Fitting a minibinder to an O-GlcNAc transferase

A surface that mixes oily side chains with polar groups poses an awkward chemical problem. Covering the oily parts releases water and generally pays, but burying a polar group costs energy unless it finds a new partner. The site here is such a surface, made mostly of helices and loops, on the EGF domain-specific O-linked N-acetylglucosamine transferase from an unclassified Okeania. The sequence may represent just one domain.

Target: MDRIYISRKQANNRRIINEDEMINFLTKFGFQSVTLESMSVTAQASLLANAKVVISPHGGGLTNLVFCHPGTKVIEIFSPNYIYSCYWLVSNLVGLEYYYLLGENSLGFSFHEFISPNHRLEDIFVNINHLLELMKFVEIT

Starting binder, 92 residues: VKKFKFDDDFDDDDDDDFEDIIEFFSRDDDDDDFDDDGFSDDDLEAILESILQVLSKLLDKLDDNPELKARLKRNIKRFRRFYKRFRKRRRR

This is the structural model for those sequences.
């Protein structure tokens, strides 16, 4: 699988509220949706090692970015009220092309904002037009 | 020349990446309201420690794939080198 979207559908938080719409949109560009929870650690690692583009909400599954080849493109999706840069750091140290998208329902963008634990658990709404514009910028359309 | 003398030196173009990462996490405590992003040097250190702890636990789960385990070991070395450079910077 060259292009993957890592779904948090089975998680308790930081899920995409309009995920079906987003997955239908991403499928047009060759993305396959996966959930990592049912996979062995080695299977998860192998999946990321074969990916060329990864899109995911912020979450522990992105620890697997350490298995990506340098130059792999990554889009991390954040709640506007909770942004935590650990996978940006992982991406840079591995040599990945890292990008992010803020979901909606926030006042402006705060890439460095350190949000309270209550906001850490918030689900995310994705503006598909903003996602499309980012994908054009990343050159994956 | 210098990039061959430090154990946290990637020897390559990684020095520019290191400074960019540090600058990104170290921005801004002397600015206005939106500049209190919560990413102080203490926060970055905690992030790096958490990453290293998780990666170390992953090694134990990769015995059935030596290639992935070796790749993870190489990246753990990169993260440790970065962490050492970061800590040296804080001691000044």
């Amino acid at each position: 699988m060259d292009r993957i979207y890592i779904s948090r559908k089975q998680a308790n938080n930081r899920r995409i509220i309009n995920e079906d719409e987003m997955i239908n949109f991403l499928t047009k560009f060759g993305f396959q949706s996966v959930t990592l929870e049912s996979m062995s650690v080695t299977a998860q690692a192998s999946l990321l090692a074969n990916a060329k583009v990864v899109i995911s909400p912020h979450g522990g599954g992105l620890t697997n970015l350490v298995f990506c080849h340098p130059g792999t493109k990554v889009i991390e999706i954040f709640s506007p009220n909770y942004i935590y840069s650990c996978y940006w750091l992982v991406s840079n140290l591995v040599g990945l092309e890292y990008y992010y998208l803020l979901g909606e329902n926030s006042l402006g963008f705060s890439f460095h904002e350190f949000i309270s634990p209550n906001h850490r658990l918030e689900d995310i709404f994705v503006n598909i037009n903003h996602l499309l514009e980012l994908m054009k910028f990343v050159e994956i359309t | 020349v210098k990039k061959f003398k430090f154990d946290d030196d990637f020897d390559d173009d990684d020095d520019d990446d290191f400074e960019d990462i540090i600058e990104f996490f170290s921005r801004d405590d002397d600015d206005d309201d939106f500049d209190d992003d919560g990413f102080s040097d203490d926060d970055l250190e905690a992030i790096l420690e958490s990453i290293l702890q998780v990666l170390s636990k992953l090694l134990d789960k990769l015995d059935d794939n030596p290639e992935l385990k070796a790749r993870l070991k190489r990246n753990i070395k990169r993260f440790r080198r970065f962490y050492k450079r970061f800590r040296k910077r804080r001691r000044r």

Nothing here is measured in a lab: both the structures and the effect of each change come from computation.

The binder has three helices. Its first lies against the target's Trp88 and Leu89, while the second and third cover target residues including Val41, Val66, Phe67, Val90 and Leu93. Every edit is to the binder, and each variant is built from and compared with the working design, the best so far.

F6Y+L58M changes Phe6, a loop residue with no stable hold on the target, and Leu58, which rests on target Phe67 from the second helix. The pair is predicted to stabilize the complex greatly and becomes the working design. Tyr6 still makes no lasting contact, but Met58 reaches target Val41, Thr63 and Asn64 as well as Phe67. The binder shifts, bringing its Leu62 against target Val41 and Thr42 and letting its Asp63 backbone hydrogen-bond to Thr42. Methionine's longer, unbranched chain probably fits this spot better, although the edits are not tested apart.

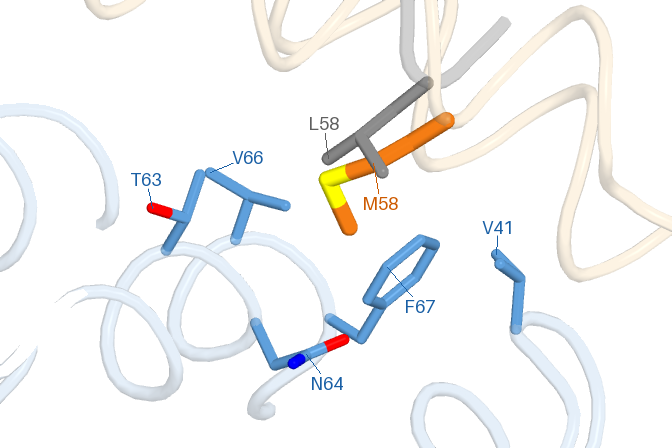
L58M, with the old side chain in gray, the new one in orange, and target Val41, Thr63, Asn64, Val66 and Phe67 in blue. Only one of the repeated predictions is pictured each time, with dashes for its possible hydrogen bonds; some don't hold up in repeat predictions, and the text doesn't count them.

I47M replaces a second-helix isoleucine that touches target Cys86. This is computed to be favorable, and it is carried forward. As the pose adjusts, Met47 keeps Cys86 and adds target Tyr84, Ser85 and Leu89. The gain belongs to this edit alone, and it suggests that a flexible nonpolar chain covers the patch better than one branched near the backbone.

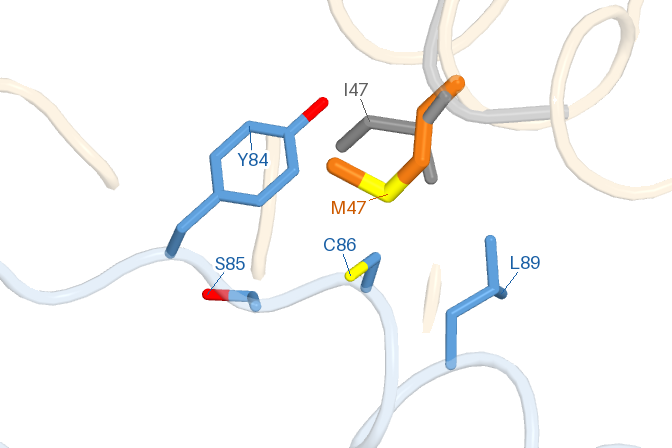
I47M beside target Tyr84, Ser85, Cys86 and Leu89.

In F25M+D37F+I51L+K61N, the outgoing Phe25 lies on target Ser85 and Trp88, Ile51 on target Val90, and Lys61 on target Val41, while loop residue Asp37 has no regular partner. The set is predicted to stabilize the complex, so all four edits join the working design. Met25 adds target Leu89, Phe37 finds target Ile83, and Leu51 and Asn61 keep their predecessors' partners. In the shifted pose, binder Phe39 meets target Tyr84, though Met47 leaves Ser85. Covering more nonpolar surface is a plausible cause, but no one edit can take the credit.

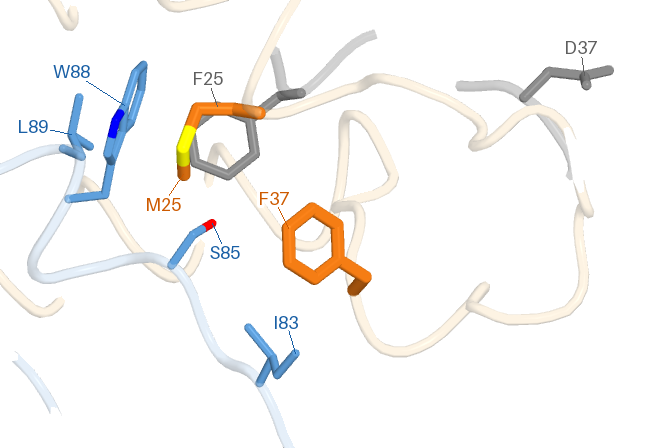
F25M and D37F with target Ile83, Ser85, Trp88 and Leu89.

F24Y+F39M+N61Q+F82K alters Phe24 on target Trp88, Phe39 on target Tyr84, Asn61 on target Val41, and Phe82 on target Leu89 and Leu93. The result is computed to be strongly unfavorable. The binder moves, Tyr24 loses its contact, and Met39 only grazes target Ser85. Gln61 stays on Val41, while Lys82 trades both leucines for a hydrogen bond to the backbone of target Asn92. That bond seems poor compensation for so much lost aromatic packing.

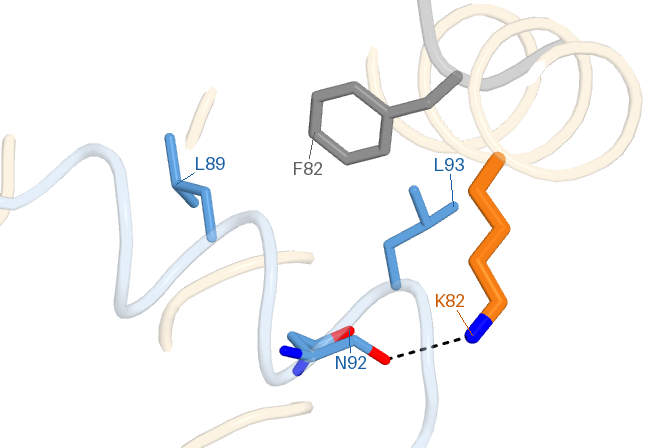
F82K near target Leu89, Asn92 and Leu93.

Y6K puts a lysine in place of the loop tyrosine, which has no steady partner. Predicted stability is about the same, and the edit is not kept. Lys6 touches target Gly95, binder Phe4 reaches target Trp88, and binder Arg71 bonds to the backbone of target Phe67, yet these additions apparently count for little.

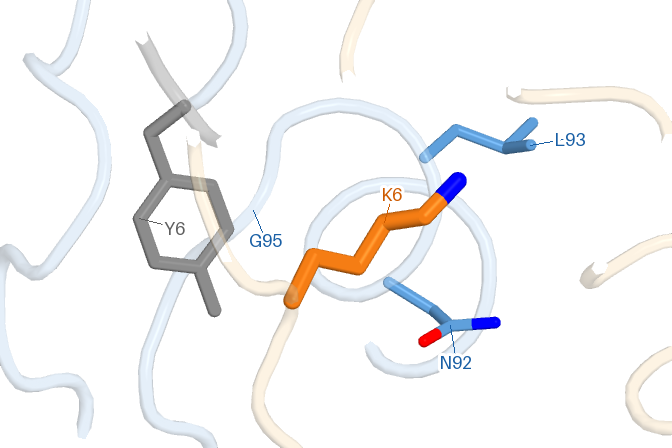
Y6K, with the old binder laid onto the new pose, near target Asn92, Leu93 and Gly95.

L62V+E67D+R71F+L72M centers on the binder residues around target Phe67. Leu62 touches that ring plus target Val41 and Thr42, Arg71 lies along it and hydrogen-bonds to target His69, and Leu72 bridges it and target Val66. The binder's Glu67 has no stable contact. These edits are predicted to destabilize the complex severely. Val62 and Met72 retain only Phe67, Asp67 remains unengaged, and Phe71 touches Phe67 and target Cys68 but cannot supply the hydrogen bond. Thinner packing and the missing bond probably both contribute.

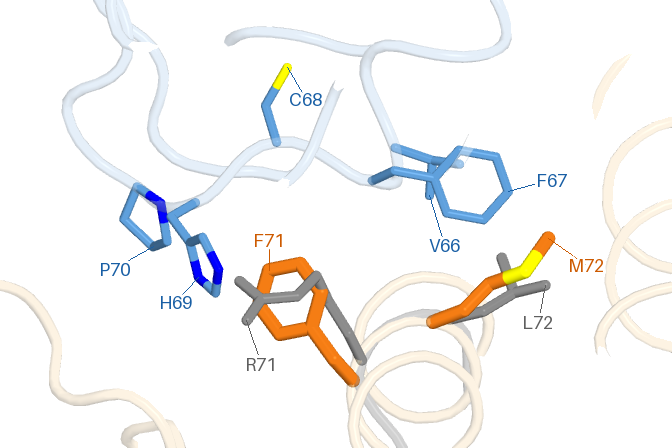
R71F and L72M beside target Val66, Phe67, Cys68, His69 and Pro70.

L48F+E67K changes Leu48, which just brushes target Leu89, and the binder's unengaged Glu67. The computed effect is unfavorable. Phe48 settles against Leu89, Lys67 finds no partner, and the pose shifts. The contacts do not explain the loss, although a bulky ring could be nudging the binder from a better position.

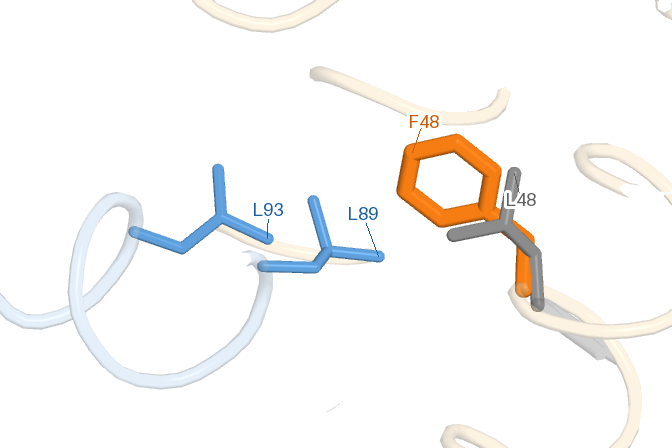
L48F with target Leu89 and Leu93.

R71H+N75Y replaces two polar residues on the third helix: Arg71, on target Phe67 and His69, and Asn75, which hydrogen-bonds to the backbone of target Val66. Together they are predicted to destabilize the complex by a large margin. His71 stays on Phe67 and bonds to the Val66 backbone but loses His69. Tyr75 gives up its hydrogen bond to lie on target Val94, and binder Phe82 leaves target Leu93. Rigid rings may be poorly shaped for serving this polar stretch.

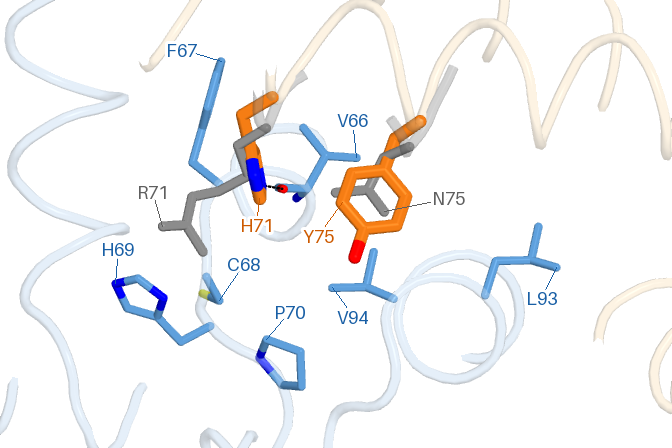
R71H and N75Y among target Val66, Phe67, His69, Leu93 and Val94.

F37Y+M58F+L72R+R78N edits Phe37 on target Ile83, Met58 on target Thr63, Asn64 and Phe67, and Leu72 on target Val66 and Phe67, along with Arg78, which skims target Leu93 and Val94. This combination is computed to be highly unfavorable. No reliable binding arrangement emerges, so there are no new contacts to read. Crowding at position 58 and a charge in place of the oily Leu72 are reasonable suspects, but only on general chemical grounds.

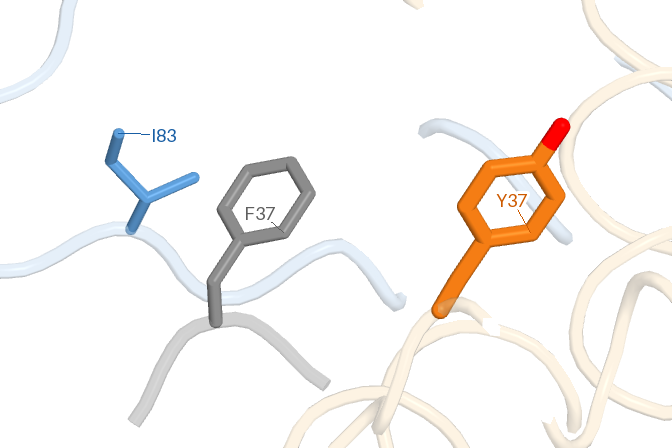
F37Y near target Ile83, with the variant laid onto the earlier design's pose.

F39I+L68I puts isoleucines where Phe39 meets target Tyr84 and Leu68 meets target Ala45. A large destabilization of the complex is predicted. Ile68 keeps Ala45 and even adds target Phe67, but Ile39 leaves Tyr84 and hardly reaches target Ser85. Binder Ile21 also slips off target Trp88, and binder Asp63 loses a hydrogen bond to target Thr42. Losing the aromatic pairing may be responsible, though isoleucine's weaker preference for helices could matter at position 68.

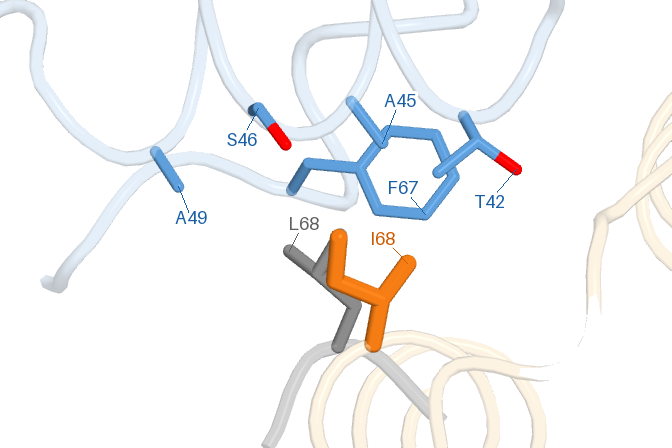
L68I with target Thr42, Ala45, Ser46, Ala49 and Phe67.

F39Q+L62I+D63E+L72I starts from Phe39 on target Tyr84, Leu62 on target Val41, Thr42 and Phe67, Asp63 bonded to Thr42, and Leu72 on target Val66 and Phe67. It is computed to be unfavorable. Gln39 makes only glancing contact, Ile62 loses Thr42, and Glu63 holds Thr42 through its backbone alone. Ile72 keeps both partners, while binder Met47 leaves target Leu89. Several small losses seem to add up, again including the ring at position 39.

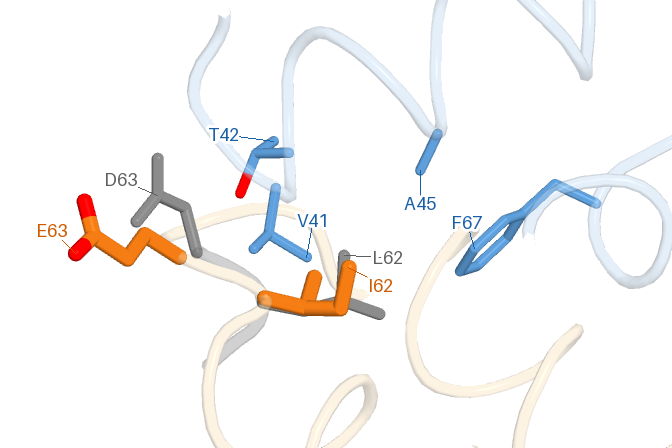
L62I and D63E beside target Val41, Thr42, Ala45 and Phe67.

K3N+F24Y pairs an edit at Lys3, which has no lasting contact, with one at Phe24 on target Trp88. The effect is computed to be neutral, and the working design stands. Asn3 lies against target Tyr98 and bonds to its backbone, and neighboring binder residues also touch down. Tyr24 stays on Trp88 this time, so its earlier loss of contact probably depended on the accompanying edits.

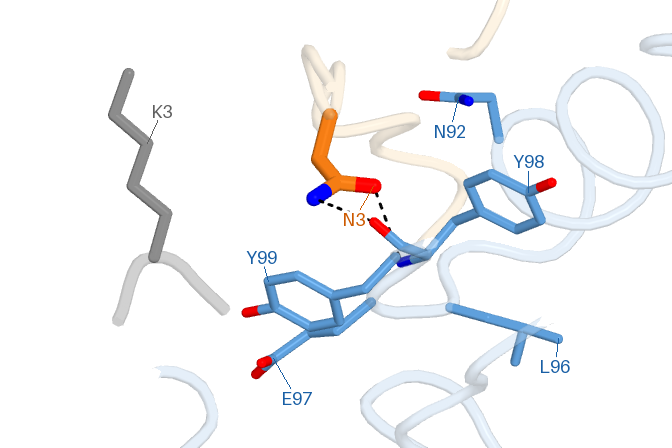
K3N, with the old binder laid onto the new pose, near target Leu96, Glu97, Tyr98 and Tyr99.

V54T gives a hydroxyl to the second-helix position that touches target Thr63. The complex is predicted to be about as stable as before, and the edit is set aside. Thr54 keeps the contact, presumably because it has nearly valine's shape and its partner is itself partly polar.

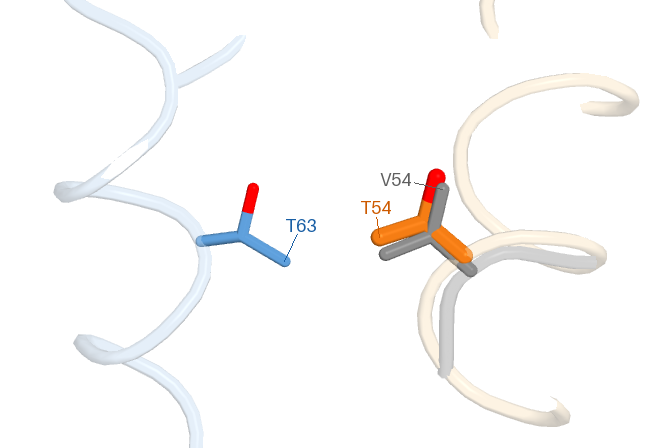
V54T next to target Thr63.

K3N alone replaces the free lysine near the binder's N-terminus. No appreciable change is computed, and the edit is dropped. Here Asn3 makes no steady contact, which suggests that its bond to target Tyr98 is only an occasional feature of a mobile tail.

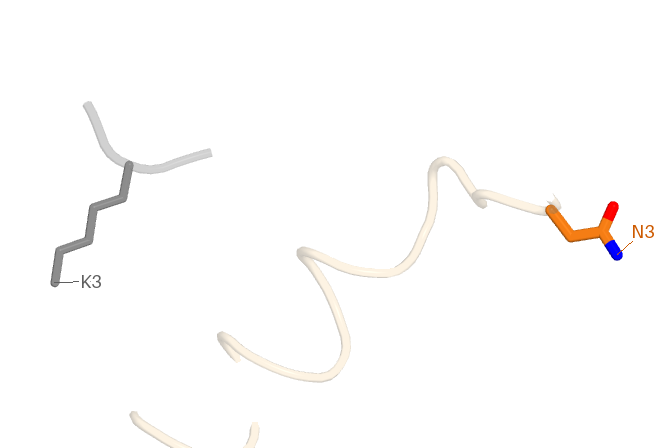
K3N, with the old binder laid onto the new pose and no target residue close enough to draw.

K3N+K84R changes two binder lysines, in the tail and the third helix, neither in regular contact with the target. Predicted stability again holds level, leaving the working design in place. Asn3 bonds to the backbone of target Tyr98, while Arg84 stays unengaged. With or without that bond the outcome is similar, so it seems to be worth little.

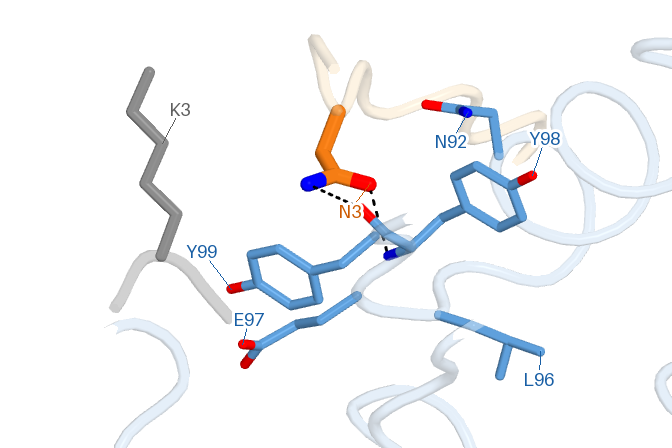
K3N, with the old binder laid onto the new pose, beside target Asn92, Glu97 and Tyr98.

K3N+I21L combines the same tail edit with a change at Ile21, which touches target Trp88 and Asn92 from the first helix. The pair is computed to be neither favorable nor unfavorable and is not adopted. Asn3 is free, and Leu21 extends to target Leu89 and Leu93, though binder Met25 leaves target Ser85. Those leucines already have binder partners, so touching them again may add little.

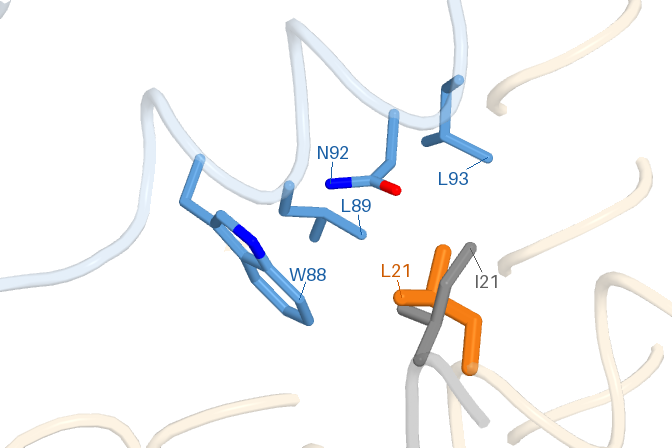
I21L with target Trp88, Leu89, Asn92 and Leu93.

F79L shrinks a third-helix residue that spans target Val90 and Leu93. The prediction is essentially unchanged, so Phe79 stays. Leu79 keeps only Leu93, but binder Leu51 also covers Val90, which may explain why a smaller nonpolar chain suffices.

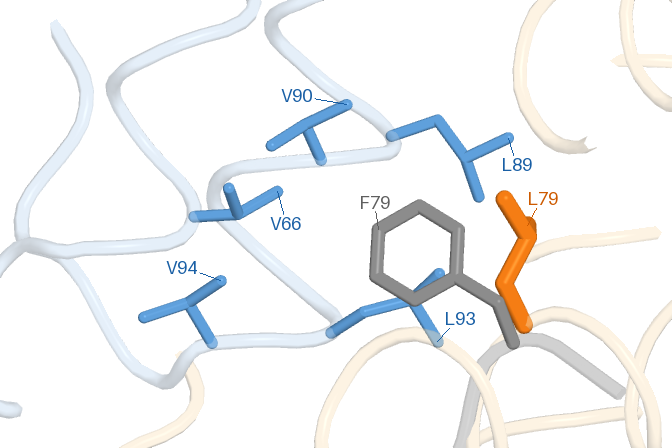
F79L among target Val66, Leu89, Val90, Leu93 and Val94.

V1M+D63E changes the unengaged Val1 and lengthens Asp63, which hydrogen-bonds to target Thr42 through both backbone and side chain. This is computed to make no real difference and is not retained. Met1 finds no partner, while Glu63 keeps the backbone bond and still rests on Thr42. The side-chain bond therefore looks dispensable.

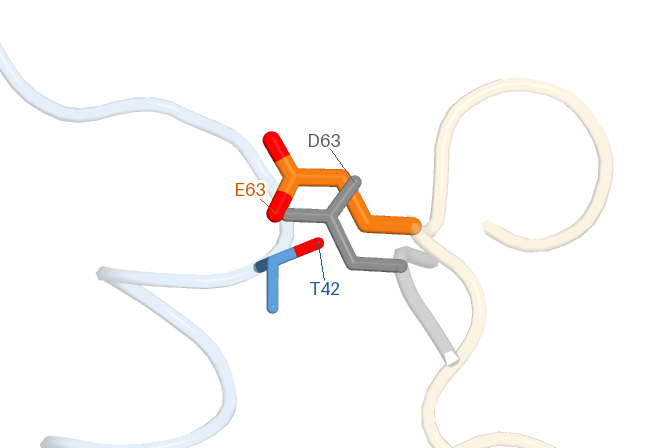
D63E beside target Thr42.

S40T+L55M+N61E+N75R edits Ser40, which has no stable contact, Leu55 on target Val66, Asn61 on target Val41, and Asn75, bonded to the Val66 backbone. The set is predicted to leave stability about where it was and is not kept. Thr40 stays free, and Met55 and Glu61 keep the same partners. Arg75 bonds to the backbones of target Val66 and Cys68 while touching Val66 and target Val94. Unlike tyrosine at this position, arginine preserves the backbone bond, which may be why it is tolerated.

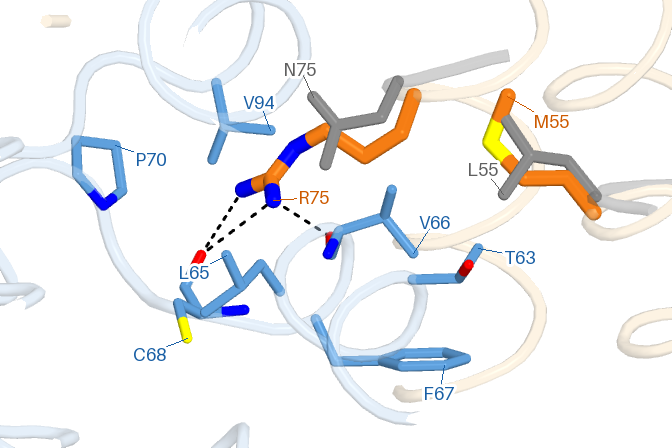
N75R and L55M near target Thr63, Val66, Phe67, Cys68 and Val94.

The best design overall comes from the third variant and carries F6Y+F25M+D37F+I47M+I51L+L58M+K61N. It is predicted to form a far more stable complex than the starting binder, with a confidently modelled interface.

Final binder: VKKFKYDDDFDDDDDDDFEDIIEFMSRDDDDDDFDDFGFSDDDLEAMLESLLQVLSKMLDNLDDNPELKARLKRNIKRFRRFYKRFRKRRRR

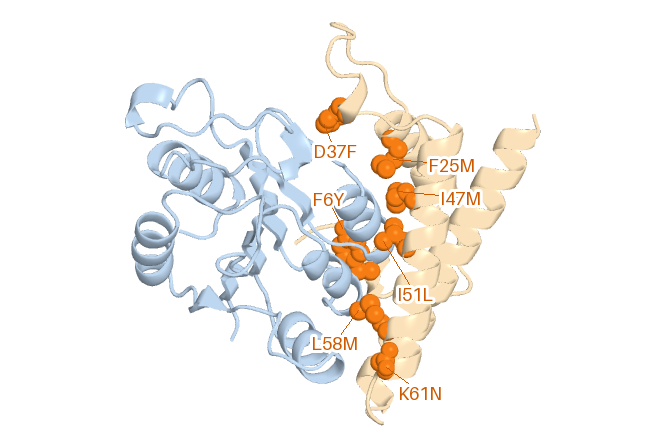
The final complex, with the target in pale blue, the binder in pale orange, and side chains that differ from the start as orange spheres.

The predictions favor a binder that covers two neighboring, largely nonpolar patches. On the target stretch from Ile83 to Leu93, they favor a flexible methionine at binder position 47, the only gain traced to a single edit. Binder Phe24 and Met25 cover Trp88, Phe37 covers Ile83, Phe39 pairs with Tyr84, and Phe82 spans Leu89 and Leu93. Positions 21 and 79 accept leucine as readily as their original nonpolar residues.

Around target Val41, Thr42, Val66 and Phe67, the predictions favor methionine at binder position 58 and leucines at 62, 68 and 72. The polar groups nearby appear to want hydrogen-bond partners: Arg71 for target His69, asparagine or arginine at 75 for the Val66 backbone, and the backbone of binder residue 63 for Thr42.

The predictions argue against removing the rings at binder positions 39 and 82, replacing those three leucines, or putting rings at 48, 58, 71 and 75. Each warning comes from combined edits, so the blame on any one position is uncertain. Extra contacts from the N-terminal tail bring no computed benefit, and what the predictions favor most is well-fitted nonpolar packing that leaves the surrounding hydrogen bonds to the target's backbone intact.